Changes to a minibinder against RNA 2',3'-cyclic phosphodiesterase

The target is RNA 2',3'-cyclic phosphodiesterase from Coriobacteriia.

Target sequence: MRTFIALDLPPDFADDAAALARRLSASMEGRFLPRDTYHLTLAFLGDVGETQLAAGTDALEAACTGASPVPLRSDGLGKFGRASDATLWLGIAPAPELEQLAARLRDELRDRDVPFDAKPFKAHLTLARRARIPHVGLPHLAFPQDDQAVAVTLYKSTLDRSGAIYKPLRTVRLGTGHAEGEDA

Starting binder: MKTFKDEAAALADYEKSPEYKALAAKGYDLVYQARPLEGAPEGKVYLADFKVTKGDDYRNPVATYKVILQ

Backbone model:
Amino acid sequence: MRTFIALDLPPDFADDAAALARRLSASMEGRFLPRDTYHLTLAFLGDVGETQLAAGTDALEAACTGASPVPLRSDGLGKFGRASDATLWLGIAPAPELEQLAARLRDELRDRDVPFDAKPFKAHLTLARRARIPHVGLPHLAFPQDDQAVAVTLYKSTLDRSGAIYKPLRTVRLGTGHAEGEDA
Amino acid sequence: MKTFKDEAAALADYEKSPEYKALAAKGYDLVYQARPLEGAPEGKVYLADFKVTKGDDYRNPVATYKVILQ
């Protein structure tokens, strides 16, 4: 079972990111992701069994206990790969709350022997894969308004002929100021 | 800080440098990011960087080449 843990985007931020992606898609080729797949990955667990999934859920809950809402500020556009075949993403500015949450989650996963991709954390929102970045300059772009993320979700990921399908398995809310046992 | 019209021109310049050549010979990756320059007319000027990374270590680049796109 392929799984990952992600910070869920607030609706207005996701709408702003989708509007940015639509403007970009008019100026370049690529497989632009559906808005309903937008997320900020905190940890990729990969292919895990039921015991590891239960431990990963416990790690998620432990990491989110007492955690603050996460400020989301756009930090420009970036890519991984070549301009002719790139993963295009929206940068998310560093924030102590985000860095601490990502680090605590990875510590909790490690303490419970849950496998995860140990690559250093870089906050980004993938907009398109296999993008072909044009040689000409970028158009005038409107970046998402600053917002806050208030939920973290463990997702099951499956590949379909149309792309990845994400099923939420467990959602934990951030920063309620009281009992952390509330629902998604 | 040098000014270029786009990423391709900036990359071509960086690729000439001894720094880039030495790092590329080690098989390191290159990550590009551009953001609006504060105080400039919106959409006219971007601050861009190329970060050379060992594998996927994006937080700790071994080199950074910063440019202005205009």

All structures and binding outcomes here are computed predictions, not experimental measurements.

1. The first candidate makes E7L, R35Q and Y46F in the starting binder, our initial working design. Binder Glu7 and Arg35 form salt bridges with target Lys79 and Asp75, respectively, while Tyr46 grazes target Pro139 and Leu141. Would you expect a stronger or weaker binder? Prediction: Much weaker. The candidate cannot be placed reliably on the target and is dropped. Losing both salt bridges may contribute, but no change is tested alone.

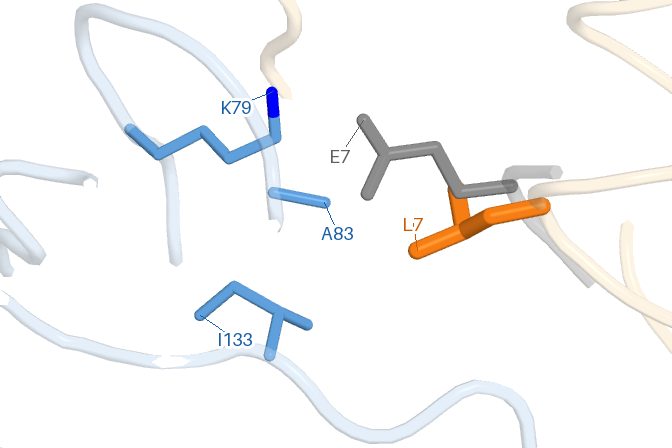
E7L overlaid on the working design's pose, with the old side chain gray, the new one orange, and target Lys79, Ala83 and Ile133 blue. Only one of the repeated predictions is pictured each time, with dashes for its possible hydrogen bonds; only those that persist from model to model count as bonds in the text.

2. This candidate combines E7D, Y58L and R59E. Binder Glu7 pairs with target Lys79. In a binder loop, Tyr58 rests against target Phe80 and Lys122, and Arg59 pairs with target Glu99 and hydrogen-bonds to the Phe121 backbone. Is this an improvement over the working design? Prediction: No, a large step backward. No dependable bound arrangement emerges. Shorter reach, a lost aromatic ring and a negative charge near target Glu99 could each matter.

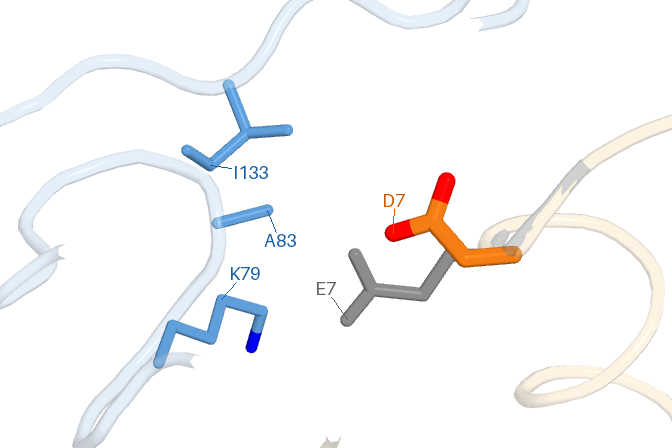
E7D overlaid on the working design's pose, with target Lys79, Ala83 and Ile133.

3. Next come R35D, E42L and Y46M. Binder Arg35 pairs with target Asp75, the Glu42 backbone hydrogen-bonds to target His140, and Tyr46 skims target Pro139 and Leu141. Would you keep this candidate or drop it? Prediction: Drop it; modelled binding suffers greatly. Its placement is uncertain, so repulsion between binder Asp35 and target Asp75 is only one possible cause.

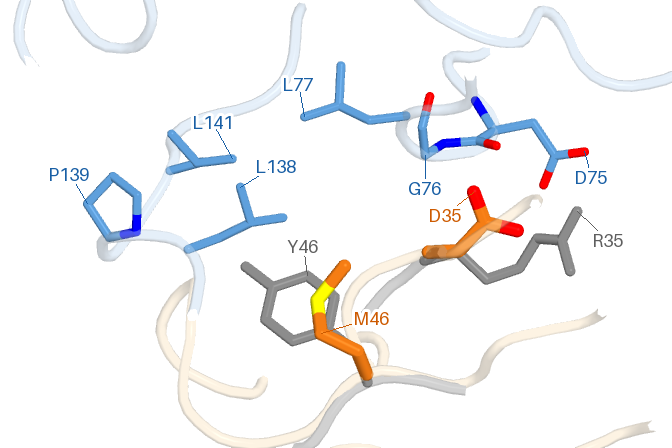
R35D and Y46M overlaid on the working design's pose, near target Asp75, Pro139 and Leu141.

4. V31D changes a valine on the binder's first strand that lies against target Phe80. Is this an improvement or a regression? Prediction: A large improvement, and it becomes the working design. Asp31 only brushes target Lys79 and Phe80. Elsewhere, binder Asp6 now meets target His135 and Val136, and Glu7 reaches target Ile133, while Lys44 leaves target His140. The benefit may come from how the whole binder settles, since the local contacts explain little.

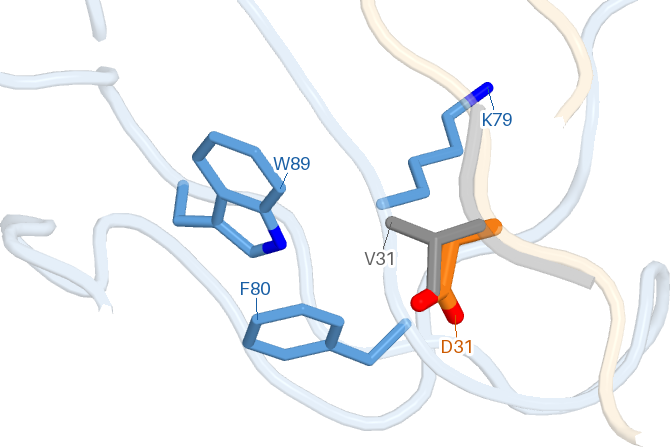
V31D with target Lys79, Phe80 and Trp89.

5. D31L, Q33Y and A34T alter the same strand. Binder Asp31 lightly contacts target Lys79 and Phe80. Gln33 hydrogen-bonds to the target's Asp75 backbone and touches its Gly78 and Trp89, while Ala34 pairs backbones with target Leu77. Should the binder now engage more strongly? Prediction: No, far less strongly. It docks differently: Leu31 meets target Leu77 and Gly78, Tyr33 lies among target Gly76, Leu77, Leu141 and Phe143, and Thr34 hydrogen-bonds to target His140 and Leu141. Together, the changes appear to disfavor the original strand pairing.

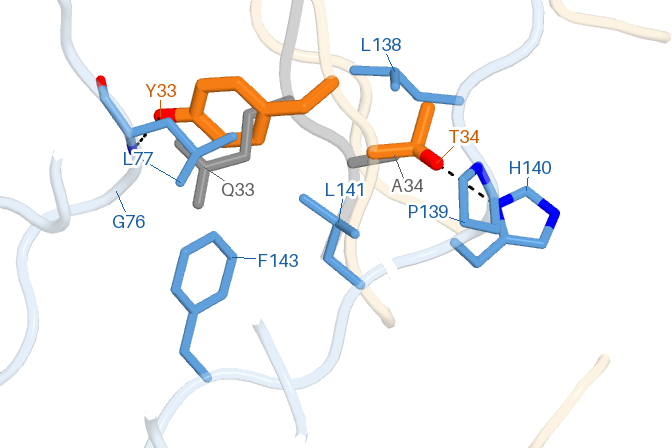
Q33Y and A34T near target Leu77, His140, Leu141 and Phe143, with the earlier binder overlaid on the candidate's pose.

6. Consider D6T, L11E and Y32M. Binder Asp6 contacts target His135 and Val136, and Leu11, on the first helix, just reaches target Ala83 and Ile133. Tyr32 lies against target Lys79 and shares a backbone hydrogen bond with it. Would you expect the target to gain a stronger partner? Prediction: Yes, a stronger one, and all three changes carry forward. Thr6 and Met32 preserve the old contacts. Glu11 forms a salt bridge with target Lys79, touches Arg82 and Ala83, and hydrogen-bonds to the latter's backbone. Binder Glu15 and Tyr20 also engage target Arg82, and Asp31 bonds to the target's Gly81 backbone. This polar network plausibly helps, though the changes are not separated.

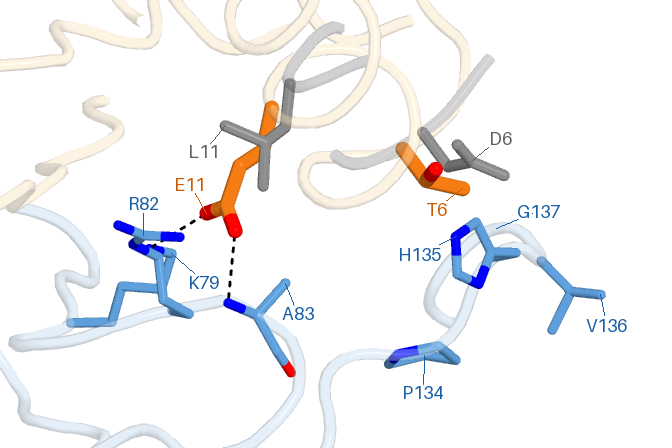
D6T and L11E with target Lys79, Arg82, Ala83, His135 and Val136.

7. This candidate carries T6S, Q33N and G43Y. Binder Thr6 touches target His135 and Val136, Gln33 hydrogen-bonds to target Asp75 and Lys122 and rests on Trp89, and Gly43 grazes target His140 and Leu141. Would you predict a stronger or weaker binder? Prediction: Much weaker. Ser6 keeps its neighbors, Asn33 bonds to the backbones of target Asp75 and Leu77, and Tyr43 hardly reaches the target. The bond to target Lys122 disappears, as does binder Glu7's salt bridge, but the contacts identify no clear cause.

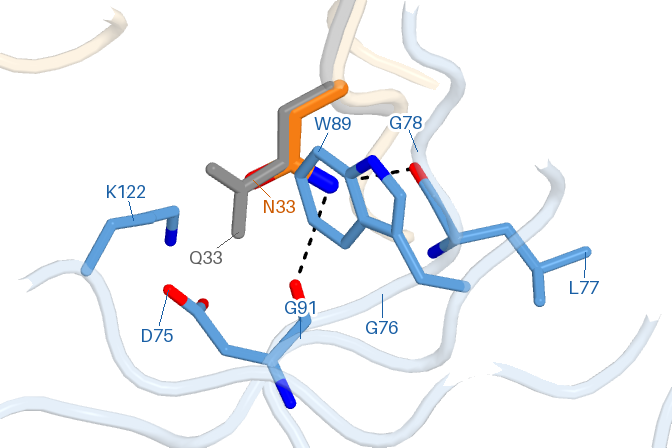
Q33N with target Asp75, Leu77, Trp89 and Lys122.

8. M32Y restores tyrosine where binder Met32 lies against target Lys79 and pairs with its backbone. Does this improve on the working design? Prediction: No, it is a large step backward. Tyr32 keeps both interactions, but binder Glu11 loses its hold on target Arg82 and Ala83. Flexible methionine may let the helix approach that target loop in a way the bulky ring does not.

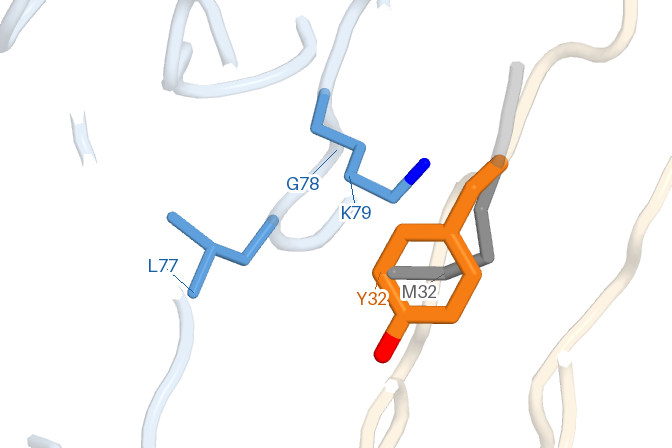
M32Y with target Leu77, Gly78 and Lys79.

9. A34F enlarges binder Ala34, whose backbone hydrogen-bonds to that of target Leu77. Keep it or drop it? Prediction: Drop it; computed binding suffers. Phe34 retains the bond and adds nonpolar contacts with target Leu77, Leu138 and Leu141, but binder Glu42 loses its hydrogen bond to target His140. Accommodating the ring may cost more than its contacts repay.

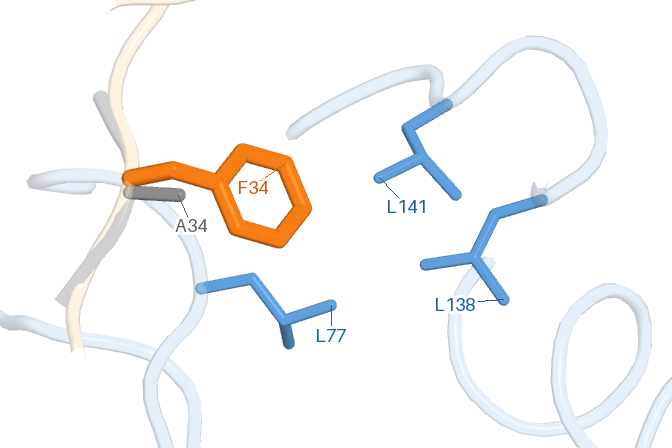
A34F with target Leu77, Leu138 and Leu141.

10. L30S replaces binder Leu30, a strand residue sharing a backbone hydrogen bond with target Gly81. Is this an improvement or a regression? Prediction: A large regression. Ser30 lacks that bond and only skims target Lys79 and Gly81, while binder Glu11 no longer nestles against target Arg82 and Ala83. Leucine's bulk probably helps position this part of the binder.

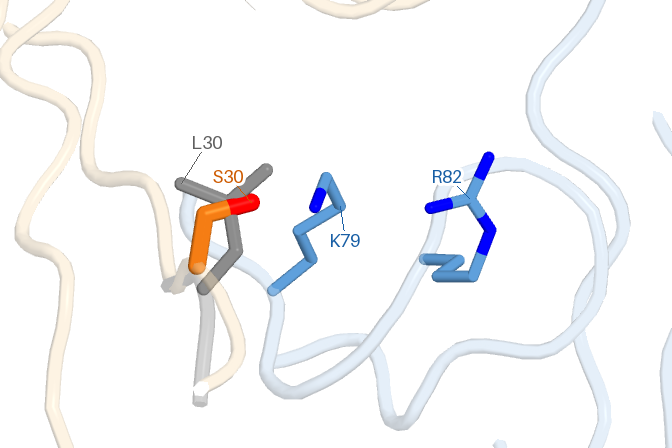
L30S with target Lys79 and Arg82.

11. A34I puts a branched side chain at binder Ala34, the backbone partner of target Leu77. Do you expect the binder to engage more strongly? Prediction: No, about as strongly, so alanine stays. Ile34 keeps the backbone bond and touches target Leu77 and Leu141. Among other shifts, binder Tyr46 gains contact with target Leu141, while Glu7 loses its salt bridge to target Lys79. Gains and losses may cancel.

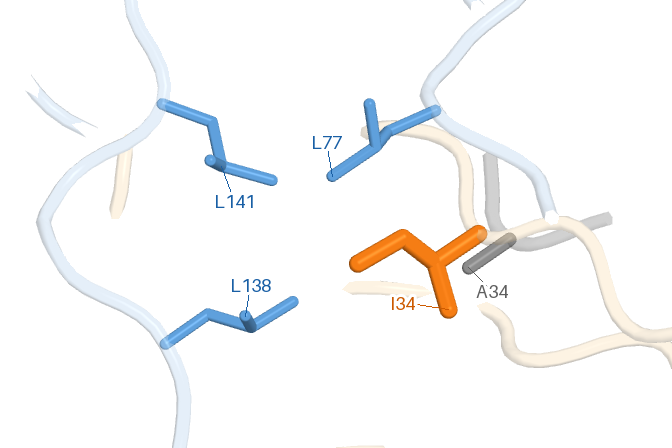
A34I with target Leu77, Leu138 and Leu141.

12. Now take E7I, D31N and R59N. Binder Glu7 pairs with target Lys79, and Asp31 touches target Phe80 and bonds to the Gly81 backbone. Binder Arg59 pairs with target Glu99 and bonds to the Phe121 backbone. Is a stronger partner expected? Prediction: Yes, a stronger one, which becomes the working design. Ile7 settles against target Ile133 and Leu138, and Asn31 preserves the old contacts. Asn59 gives up the salt bridge, keeps the hydrogen bond and meets target Pro120. Binder Glu15 and Tyr20 lose their bonds to target Arg82. The new nonpolar contacts may outweigh these losses, though no single change can be credited.

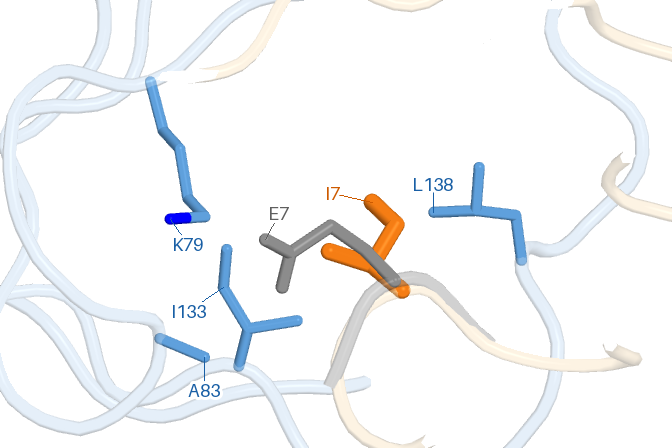
E7I with target Lys79, Ala83, Ile133 and Leu138.

13. This candidate combines E15K, N31D and M32Y. Binder Glu15 grazes target Arg82, Asn31 engages target Phe80 and Gly81, and Met32 lies along target Lys79. Would you expect a stronger or weaker binder? Prediction: Much weaker. Lys15 finds no lasting partner, and positions 31 and 32 keep their contacts. Binder Glu11 again separates from target Arg82 and Ala83, which suggests Tyr32 contributes, as in candidate 8.

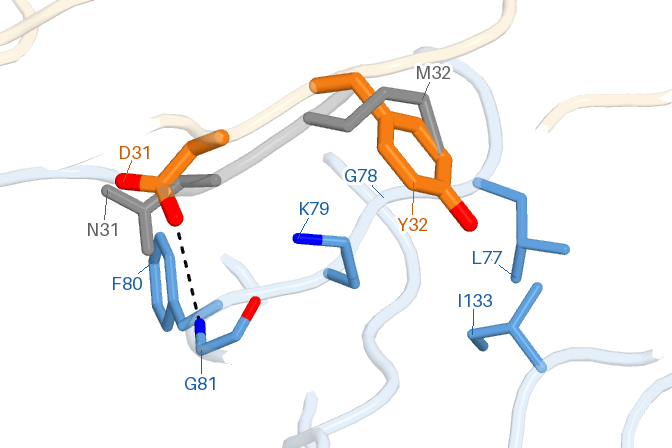
M32Y and N31D with target Lys79, Phe80 and Gly81.

14. Here the changes are A34K, G43M and Y46A. Binder Ala34 pairs with target Leu77, Gly43 lightly contacts target His140, and Tyr46, on the second strand, leans on target Phe143. Is this an improvement? Prediction: No, a large step backward. The binder has no reliable placement. A charge beside the target's leucines or the loss of tyrosine's ring could be responsible.

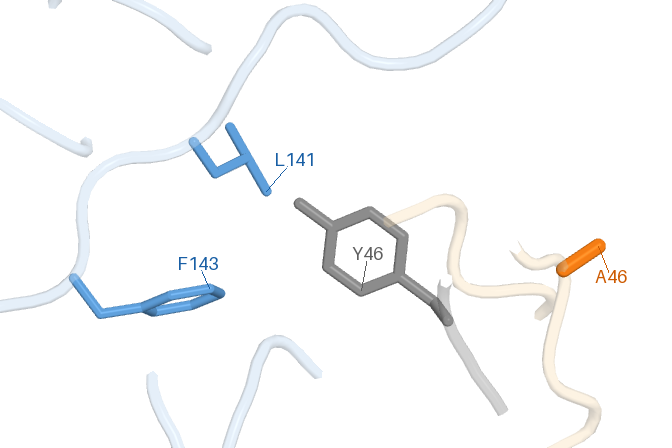
Y46A overlaid on the working design's pose, with target Leu141 and Phe143.

15. Q33L replaces binder Gln33, which hydrogen-bonds to target Asp75 and Lys122 and rests on Trp89. Would you keep it or drop it? Prediction: Either way; modelled binding is about the same, and glutamine stays. Leu33 contacts target Gly76, Leu77 and Trp89, and binder Tyr58 also reaches that tryptophan. Nonpolar contact seems to compensate for the lost hydrogen bonds.

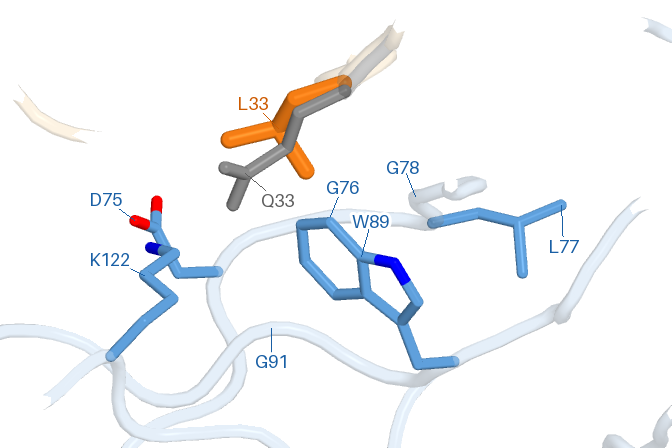
Q33L with target Asp75, Gly76, Leu77, Trp89 and Lys122.

The best design overall is candidate 12, predicted to bind far better than the starting binder. It differs from the start by D6T, E7I, L11E, V31N, Y32M and R59N.

Final binder: MKTFKTIAAAEADYEKSPEYKALAAKGYDLNMQARPLEGAPEGKVYLADFKVTKGDDYNNPVATYKVILQ

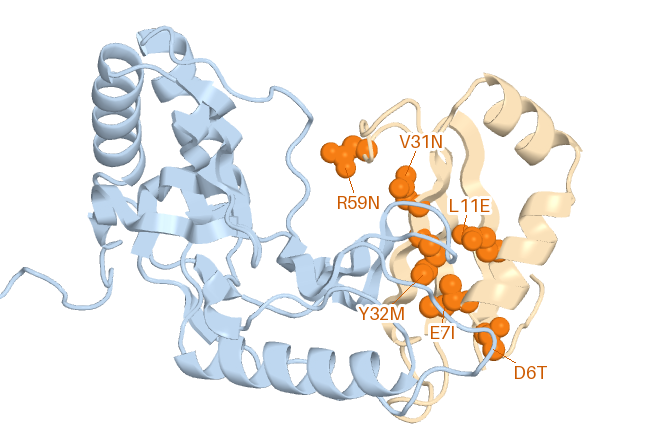
The final complex, with the target pale blue, the binder pale orange and side chains that differ from the start as orange spheres.

The predictions favor a binder strand, positions 30 to 36, that pairs backbones with target Leu77, Lys79 and Gly81. Along it they favor leucine at 30, a small polar residue such as asparagine or aspartate at 31, and methionine at 32. Glutamine or leucine serves at 33, and alanine or isoleucine at 34.

The other preferences rest on grouped changes and are less certain: threonine at 6 beside target His135 and Val136, a nonpolar residue at 7 against target Ile133 and Leu138, and glutamate at 11 for target Lys79 and the following loop. The best design also keeps Arg35 opposite target Asp75, tyrosines at 46 and 58 against target Phe143 and Phe80, and a hydrogen bond from 59 to the target's Phe121 backbone.

The predictions argue against serine at 30, tyrosine at 32 and phenylalanine at 34. Each costs contacts elsewhere in the modelled interface, even when its own contacts survive or grow.